The target was a PqqD family protein from Streptococcus, or possibly one domain of it.

Target sequence: MKEHFIIKGKRDFIVDKVADEYIGYDRLDLEYYAFDEIGAEILYCISKNLSLEKIVELLQQDYEVSNEDCKQSIVSFLEETPILHIIYANLVKSDLYLHLKPFREEK

Starting minibinder sequence: MTLEEKLREIARYAEDPDSPEFRRLVRDPEYGPVIFASAVREYRGRPSYRDARRRNGGVIPLSLSRMVRLYLEWLRANQ

All structures and binding changes described here were computed predictions, not laboratory measurements.

Round 1 made the binder replacements V34→Y, I60→Y and L62→Y. V34, in helix 3, had grazed target V18, while the loop residues I60 and L62 had formed backbone hydrogen bonds with target A34 and Y32, respectively. The variant ranked far worse than the starting design, which remained the parent. It could not be docked reliably. Tyrosine can make the same backbone bonds, so added bulk was a possible cause.

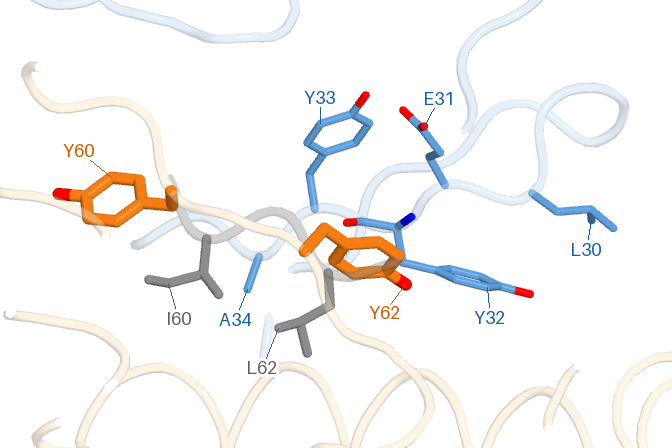
I60→Y and L62→Y near target Y32, Y33 and A34, overlaid on the parent's pose, with old side chains gray, new ones orange and target residues blue. In every panel, a dashed line is a polar contact in that particular model; the text goes by what most predictions agree on, which may be fewer bonds.

Round 2 paired V34→I with R41→V in helix 3. V34 had brushed target V18, and R41 had formed a salt bridge with target D20. Predicted affinity fell, and the pair was dropped. No dependable pose emerged. Valine cannot pair with an acid, which may have mattered, although the larger isoleucine could also have contributed.

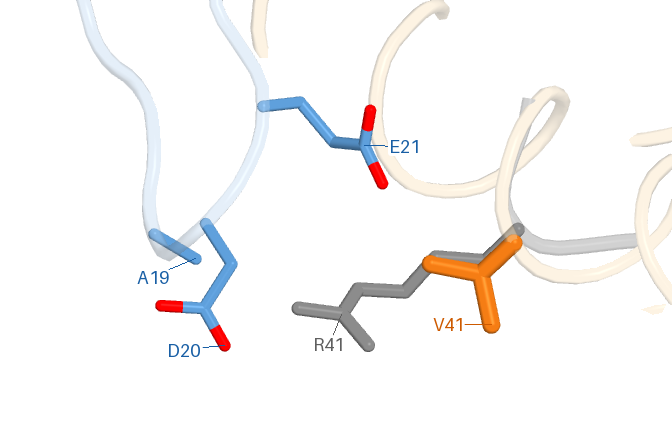
R41→V beside target A19, D20 and E21.

Round 3 combined R27→Q in helix 2 with R44→F in helix 3. R27 had rested against target L30, and R44 had made a salt bridge with target E21. The combination was predicted to be damaging and was not kept. The binding mode became uncertain, perhaps because an uncharged ring made a poor partner for the target's glutamate.

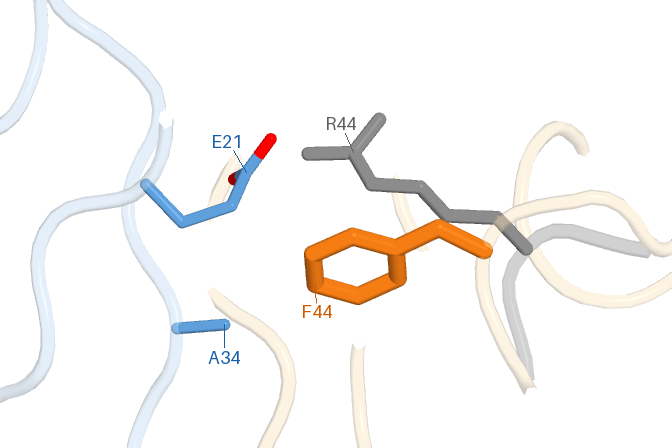
R44→F with target E21 and A34.

Round 4 tested F36→Y and N56→V. F36, in helix 3, had nestled among target I23, Y32, Y33 and A34, while the loop residue N56 had lightly contacted target E80, T81 and P82. These replacements were predicted to diminish binding sharply, so the parent stayed. The complex had no well-defined arrangement. The largely nonpolar site may not have accommodated a hydroxyl, but N56→V could not be ruled out.

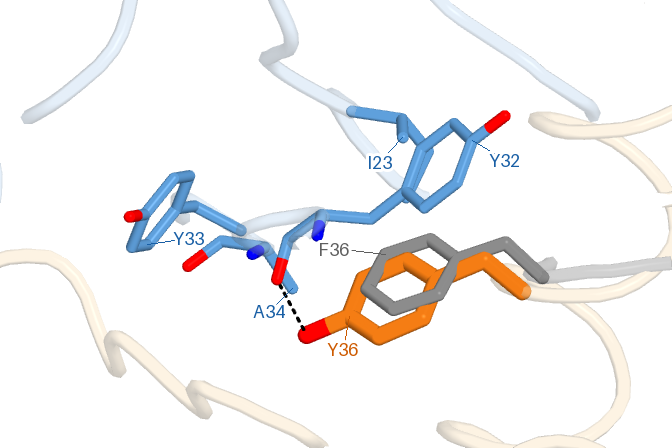
F36→Y among target I23, Y32, Y33 and A34.

Round 5 introduced R54→M in helix 4 and M67→S in helix 5. R54 had no lasting contact with the target, whereas M67 had leaned on target Y32. The variant ranked worse and was set aside. Its placement was unreliable. Small, polar serine may have removed hydrophobic support that this parent needed.

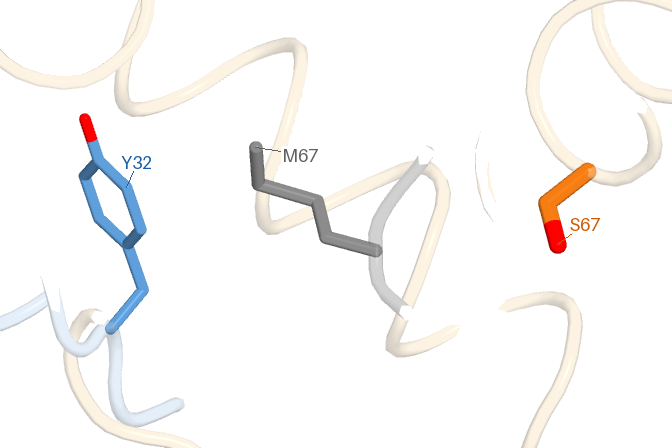
M67→S near target Y32, with the variant superimposed on the parent's pose.

Round 6 made F36→T and R41→G. F36 had filled the patch formed by target I23, Y32, Y33 and A34, and R41 had paired with target D20. Predicted affinity fell steeply, leaving the parent unchanged. No convincing complex formed in the model. Threonine probably covered too little of the patch, while glycine gave up the charge and may have loosened helix 3.

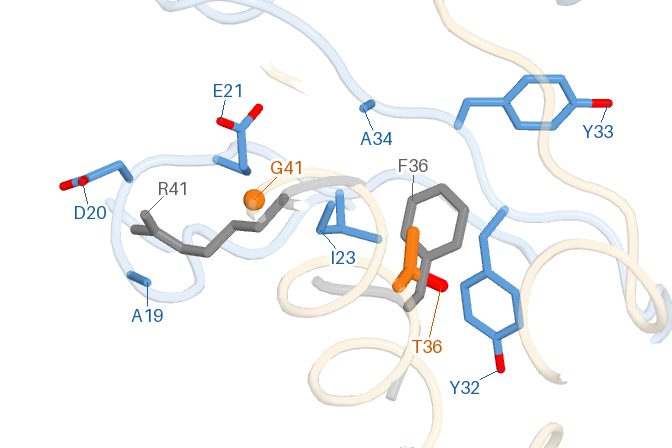
F36→T and R41→G opposite target D20, I23, Y32, Y33 and A34.

Round 7 brought together L7→E in helix 1, G32→A in helix 3 and P61→V in the loop. L7 had made no persistent target contact, G32 had skimmed target Y32, and P61 had lain against target Y33. The set was predicted to boost binding and became the parent. A32 now packed against target Y32, V61 kept the contact with target Y33, and E7 stayed clear, while binder L64 and M67 lost their packing on target Y32. Alanine's methyl group and helix preference might have helped, but no replacement was tested alone.

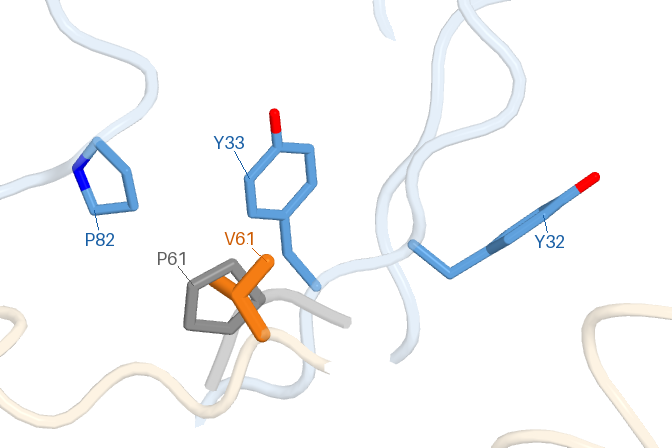
P61→V with target Y32, Y33 and P82.

Round 8 tried A37→I and R41→M. In the new parent, A37 in helix 3 had sat against target V18, E21 and I23, while R41 had only grazed target A19 and E21. The pair was predicted to be severely damaging and was discarded. The binder's position could not be settled. A larger side chain at 37 may have held the helix off the target, with the lost charge at 41 another possible cost.

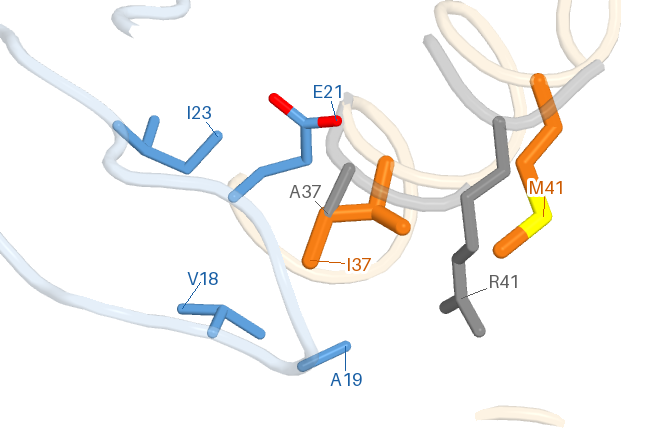
A37→I and R41→M facing target V18, A19, E21 and I23.

Round 9 combined P33→E and I60→T. P33, early in helix 3, had contacted target I23, Y25 and Y32, and the I60 backbone had bonded to target A34. The variant ranked worse, and the parent was retained. The pose shifted: E33 lay against target D16, V18 and I23, and binder V40 lost its packing on target E21. T60 preserved the backbone bond. Repulsion between E33 and the like-charged target D16 was a plausible reason.

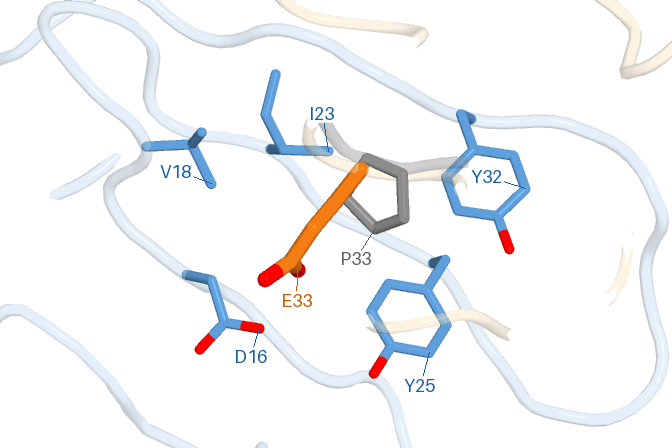
P33→E with target D16, V18, I23, Y25 and Y32.

Round 10 tested R27→L and V59→W. R27 had brushed target L30 and Y32, and the loop residue V59 had packed against target Y33, F35 and P82. Predicted affinity fell, so neither was carried forward. W59 kept those partners and also reached target L43, F77, T81 and I83, while L27 had no stable contact. Binder V61 met target P82, and binder L62 and L64 gained backbone bonds to target Y32 and L30, respectively, but binder P33 left target Y32. The broader contact did not explain the decline, though it may have come at the expense of helix 3's fit.

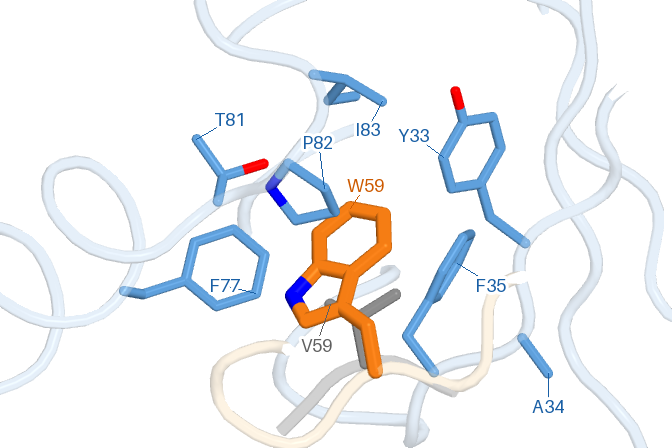
V59→W among target Y33, F35, F77, T81, P82 and I83.

Round 11 made L3→Y and P33→F. L3, in helix 1, had touched target A19, and P33 had rested on target I23, Y25 and Y32. The variant ranked much worse and was abandoned. No trustworthy pose was found. Either aromatic ring may have been too large for a spot that had held a smaller aliphatic residue.

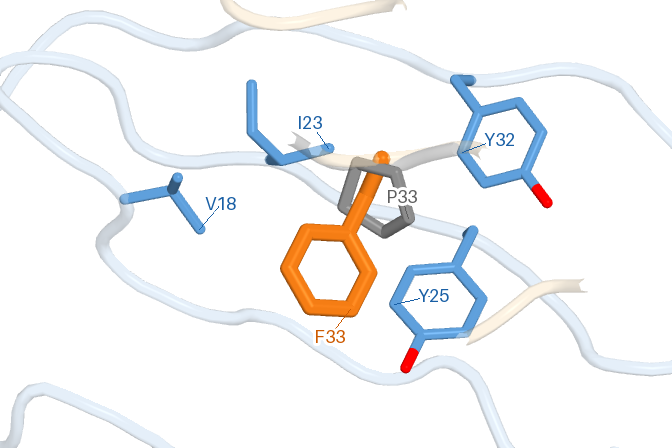
P33→F near target V18, I23, Y25 and Y32.

Round 12 introduced R50→E in helix 4 and R69→E in helix 5. Neither arginine had made a sustained target contact. The pair was predicted to be advantageous and entered the parent. The glutamates also stayed off the target, so contacts offered no explanation. Reversing these charges may have eased repulsion within the binder's arginine-rich helices.

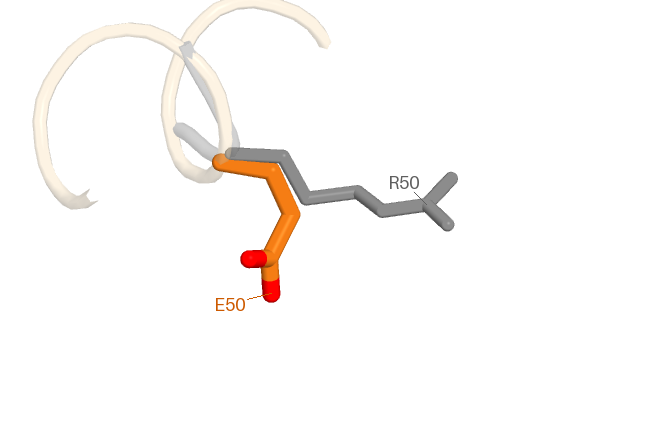
R50→E, with no target residue near enough to draw.

Round 13 combined T2→S near the N-terminus, S38→L in helix 3 and S65→D in helix 5. None of the old residues had consistently touched the target. Predicted affinity rose, and all three were kept. Only L38 reached the target, just brushing its A19. Leucine favors helices more than serine does and might have steadied helix 3, but its share was not isolated.

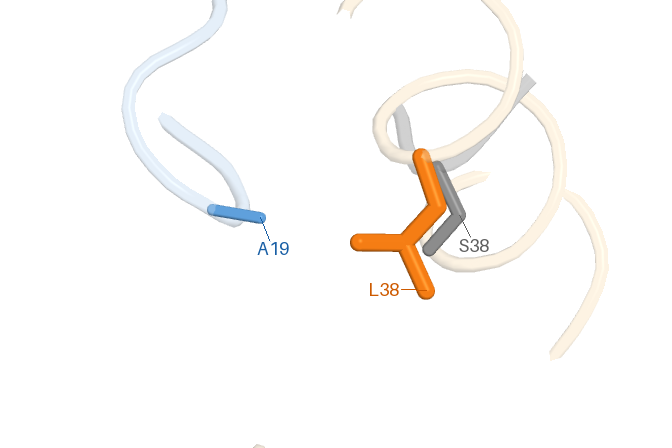
S38→L beside target A19.

Round 14 tried R53→K and N56→E. R53, in helix 4, had formed a salt bridge with target D36, and N56 had lightly touched target E80 and P82. The pair was predicted to be tolerated, with essentially no change, and the parent stood. K53 only grazed target D36, while E56 kept the same faint contacts. The salt bridge therefore seemed dispensable here, unless the replacements offset each other.

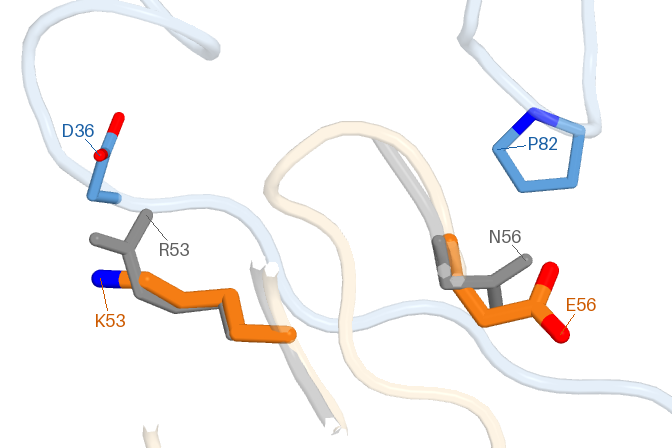
R53→K and N56→E with target D36 and P82.

Round 15 made E4→A in helix 1 and E42→A in helix 3. Neither glutamate had held a contact with the target. The variant ranked better and became the parent. The alanines did not engage the target either, but binder R41 gained a salt bridge with target E21. Removing the neighboring negative charge at 42 may have freed that arginine to pair across the interface.

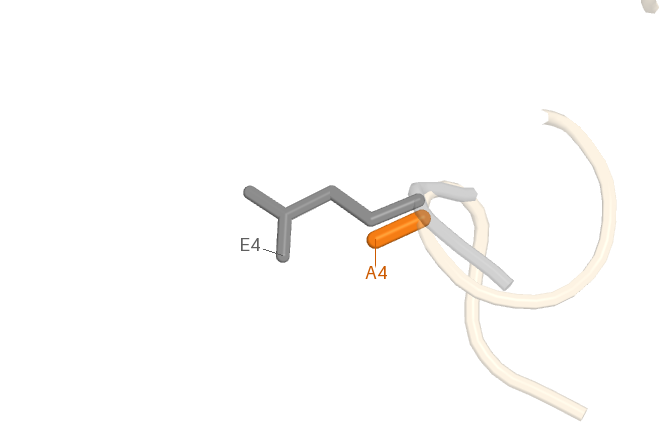
E4→A, with no target residue within drawing range.

Round 16 tested I60→M and V61→Y in the loop. I60 had made its backbone bond with target A34, and V61 had packed against target E31 and Y33. The pair was predicted to diminish binding greatly and was dropped. M60 and Y61 kept the same partners, so the contacts did not account for the loss. Two β-branched residues may have been better at holding this loop extended along the target's strand.

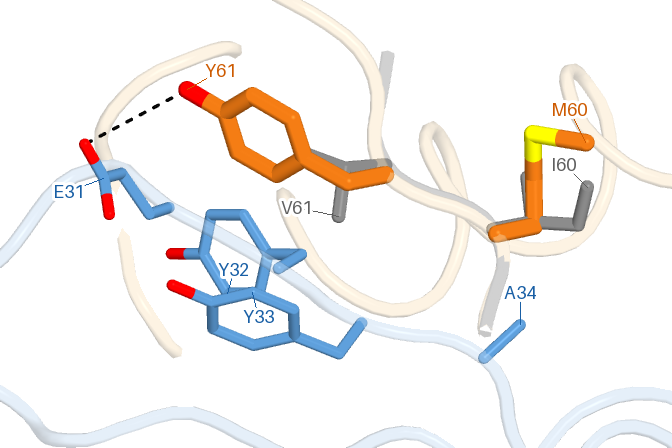
I60→M and V61→Y along target E31, Y32, Y33 and A34.

Round 17 combined L38→S, N56→L and V61→A. L38 had skimmed target A19, N56 had rested on target P82, and V61 had contacted target E31 and Y33. Predicted affinity fell sharply, and the parent was retained. S38 lost its contact, L56 merely brushed target E80, T81 and P82, and A61 reached only target Y33. Binder V34 also left target V18, and binder R41 lost both its packing and its salt bridge with target E21. Helix 3 and the loop had apparently both loosened.

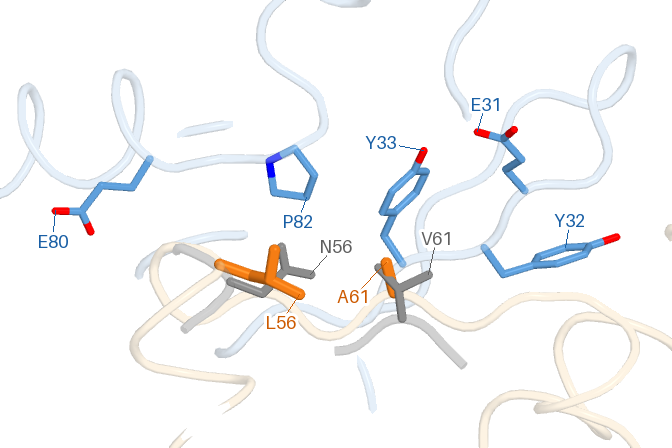
N56→L and V61→A with target E31, Y33, E80 and P82.

Round 18 paired A37→F with N56→R. A37 had fitted against target V18, E21 and I23, and N56 against target P82. The variant ranked far worse and was not adopted. F37 contacted target V18, A19 and E21 but missed I23, while R56 stayed on target P82. Binder R44 gained a salt bridge to target D20, binder V61 met target P82, and binder L62 gained a backbone bond to target Y32. However, binder L3, P33 and V34 lost target A19, Y32 and V18, respectively. As with isoleucine, bulk at 37 probably disturbed the seating of helix 3.

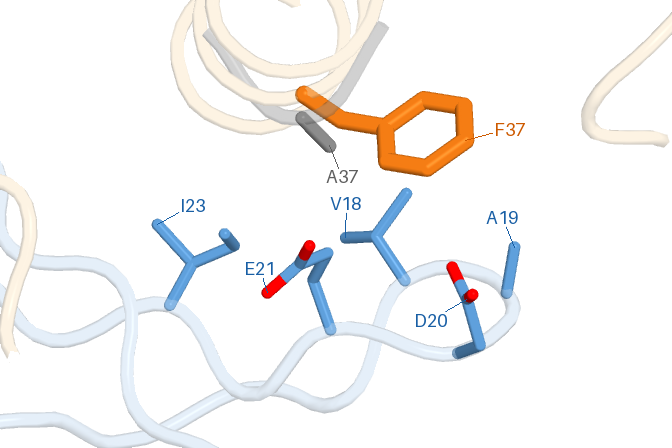
A37→F opposite target V18, A19, D20, E21 and I23.

The best design overall came from round 15 and carried T2→S, E4→A, L7→E, G32→A, S38→L, E42→A, R50→E, P61→V, S65→D and R69→E. It ranked far better than the start, and its interface was predicted with confidence.

Final sequence: MSLAEKEREIARYAEDPDSPEFRRLVRDPEYAPVIFALAVRAYRGRPSYEDARRRNGGVIVLSLDRMVELYLEWLRANQ

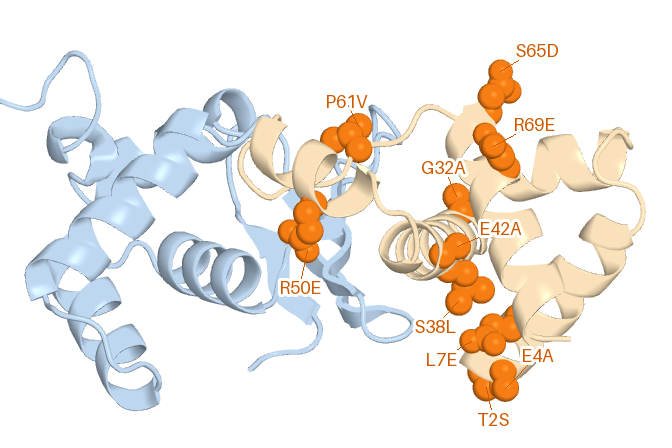
The whole final complex, with the target pale blue, the binder pale orange and side chains that differ from the start as orange spheres.

The predictions favored a binder that laid helix 3 closely over the target's strands and neighboring loops. Binder F36 covered target I23, Y32, Y33 and A34, flanked by compact nonpolar residues: A32 and P33 on target Y32, V34 on target V18, A37 on target V18, E21 and I23, and V40 on target E21 and A34. Binder L3 added contact with target A19. Arginines at 41 and 44 suited target E21, whereas the salt bridge from R53 to target D36 appeared less important.

In the binder's loop, the predictions favored medium-sized, β-branched hydrophobic residues: V59 against target Y33, F35 and P82, I60 with its backbone bonded to target A34, and V61 against target E31 and Y33. N56 rested on target P82 alongside them. Several retained replacements lay outside the interface, suggesting that the binder's own charge balance and helix stability also counted.

Because replacements always came in groups, the cautions remained inferences. The predictions argued against enlarging A37, replacing F36, putting an acid or an aromatic ring at 33, removing the positive charge at 41 or 44, and crowding positions 59 to 62 with aromatic side chains, even where a larger residue reached more of the target.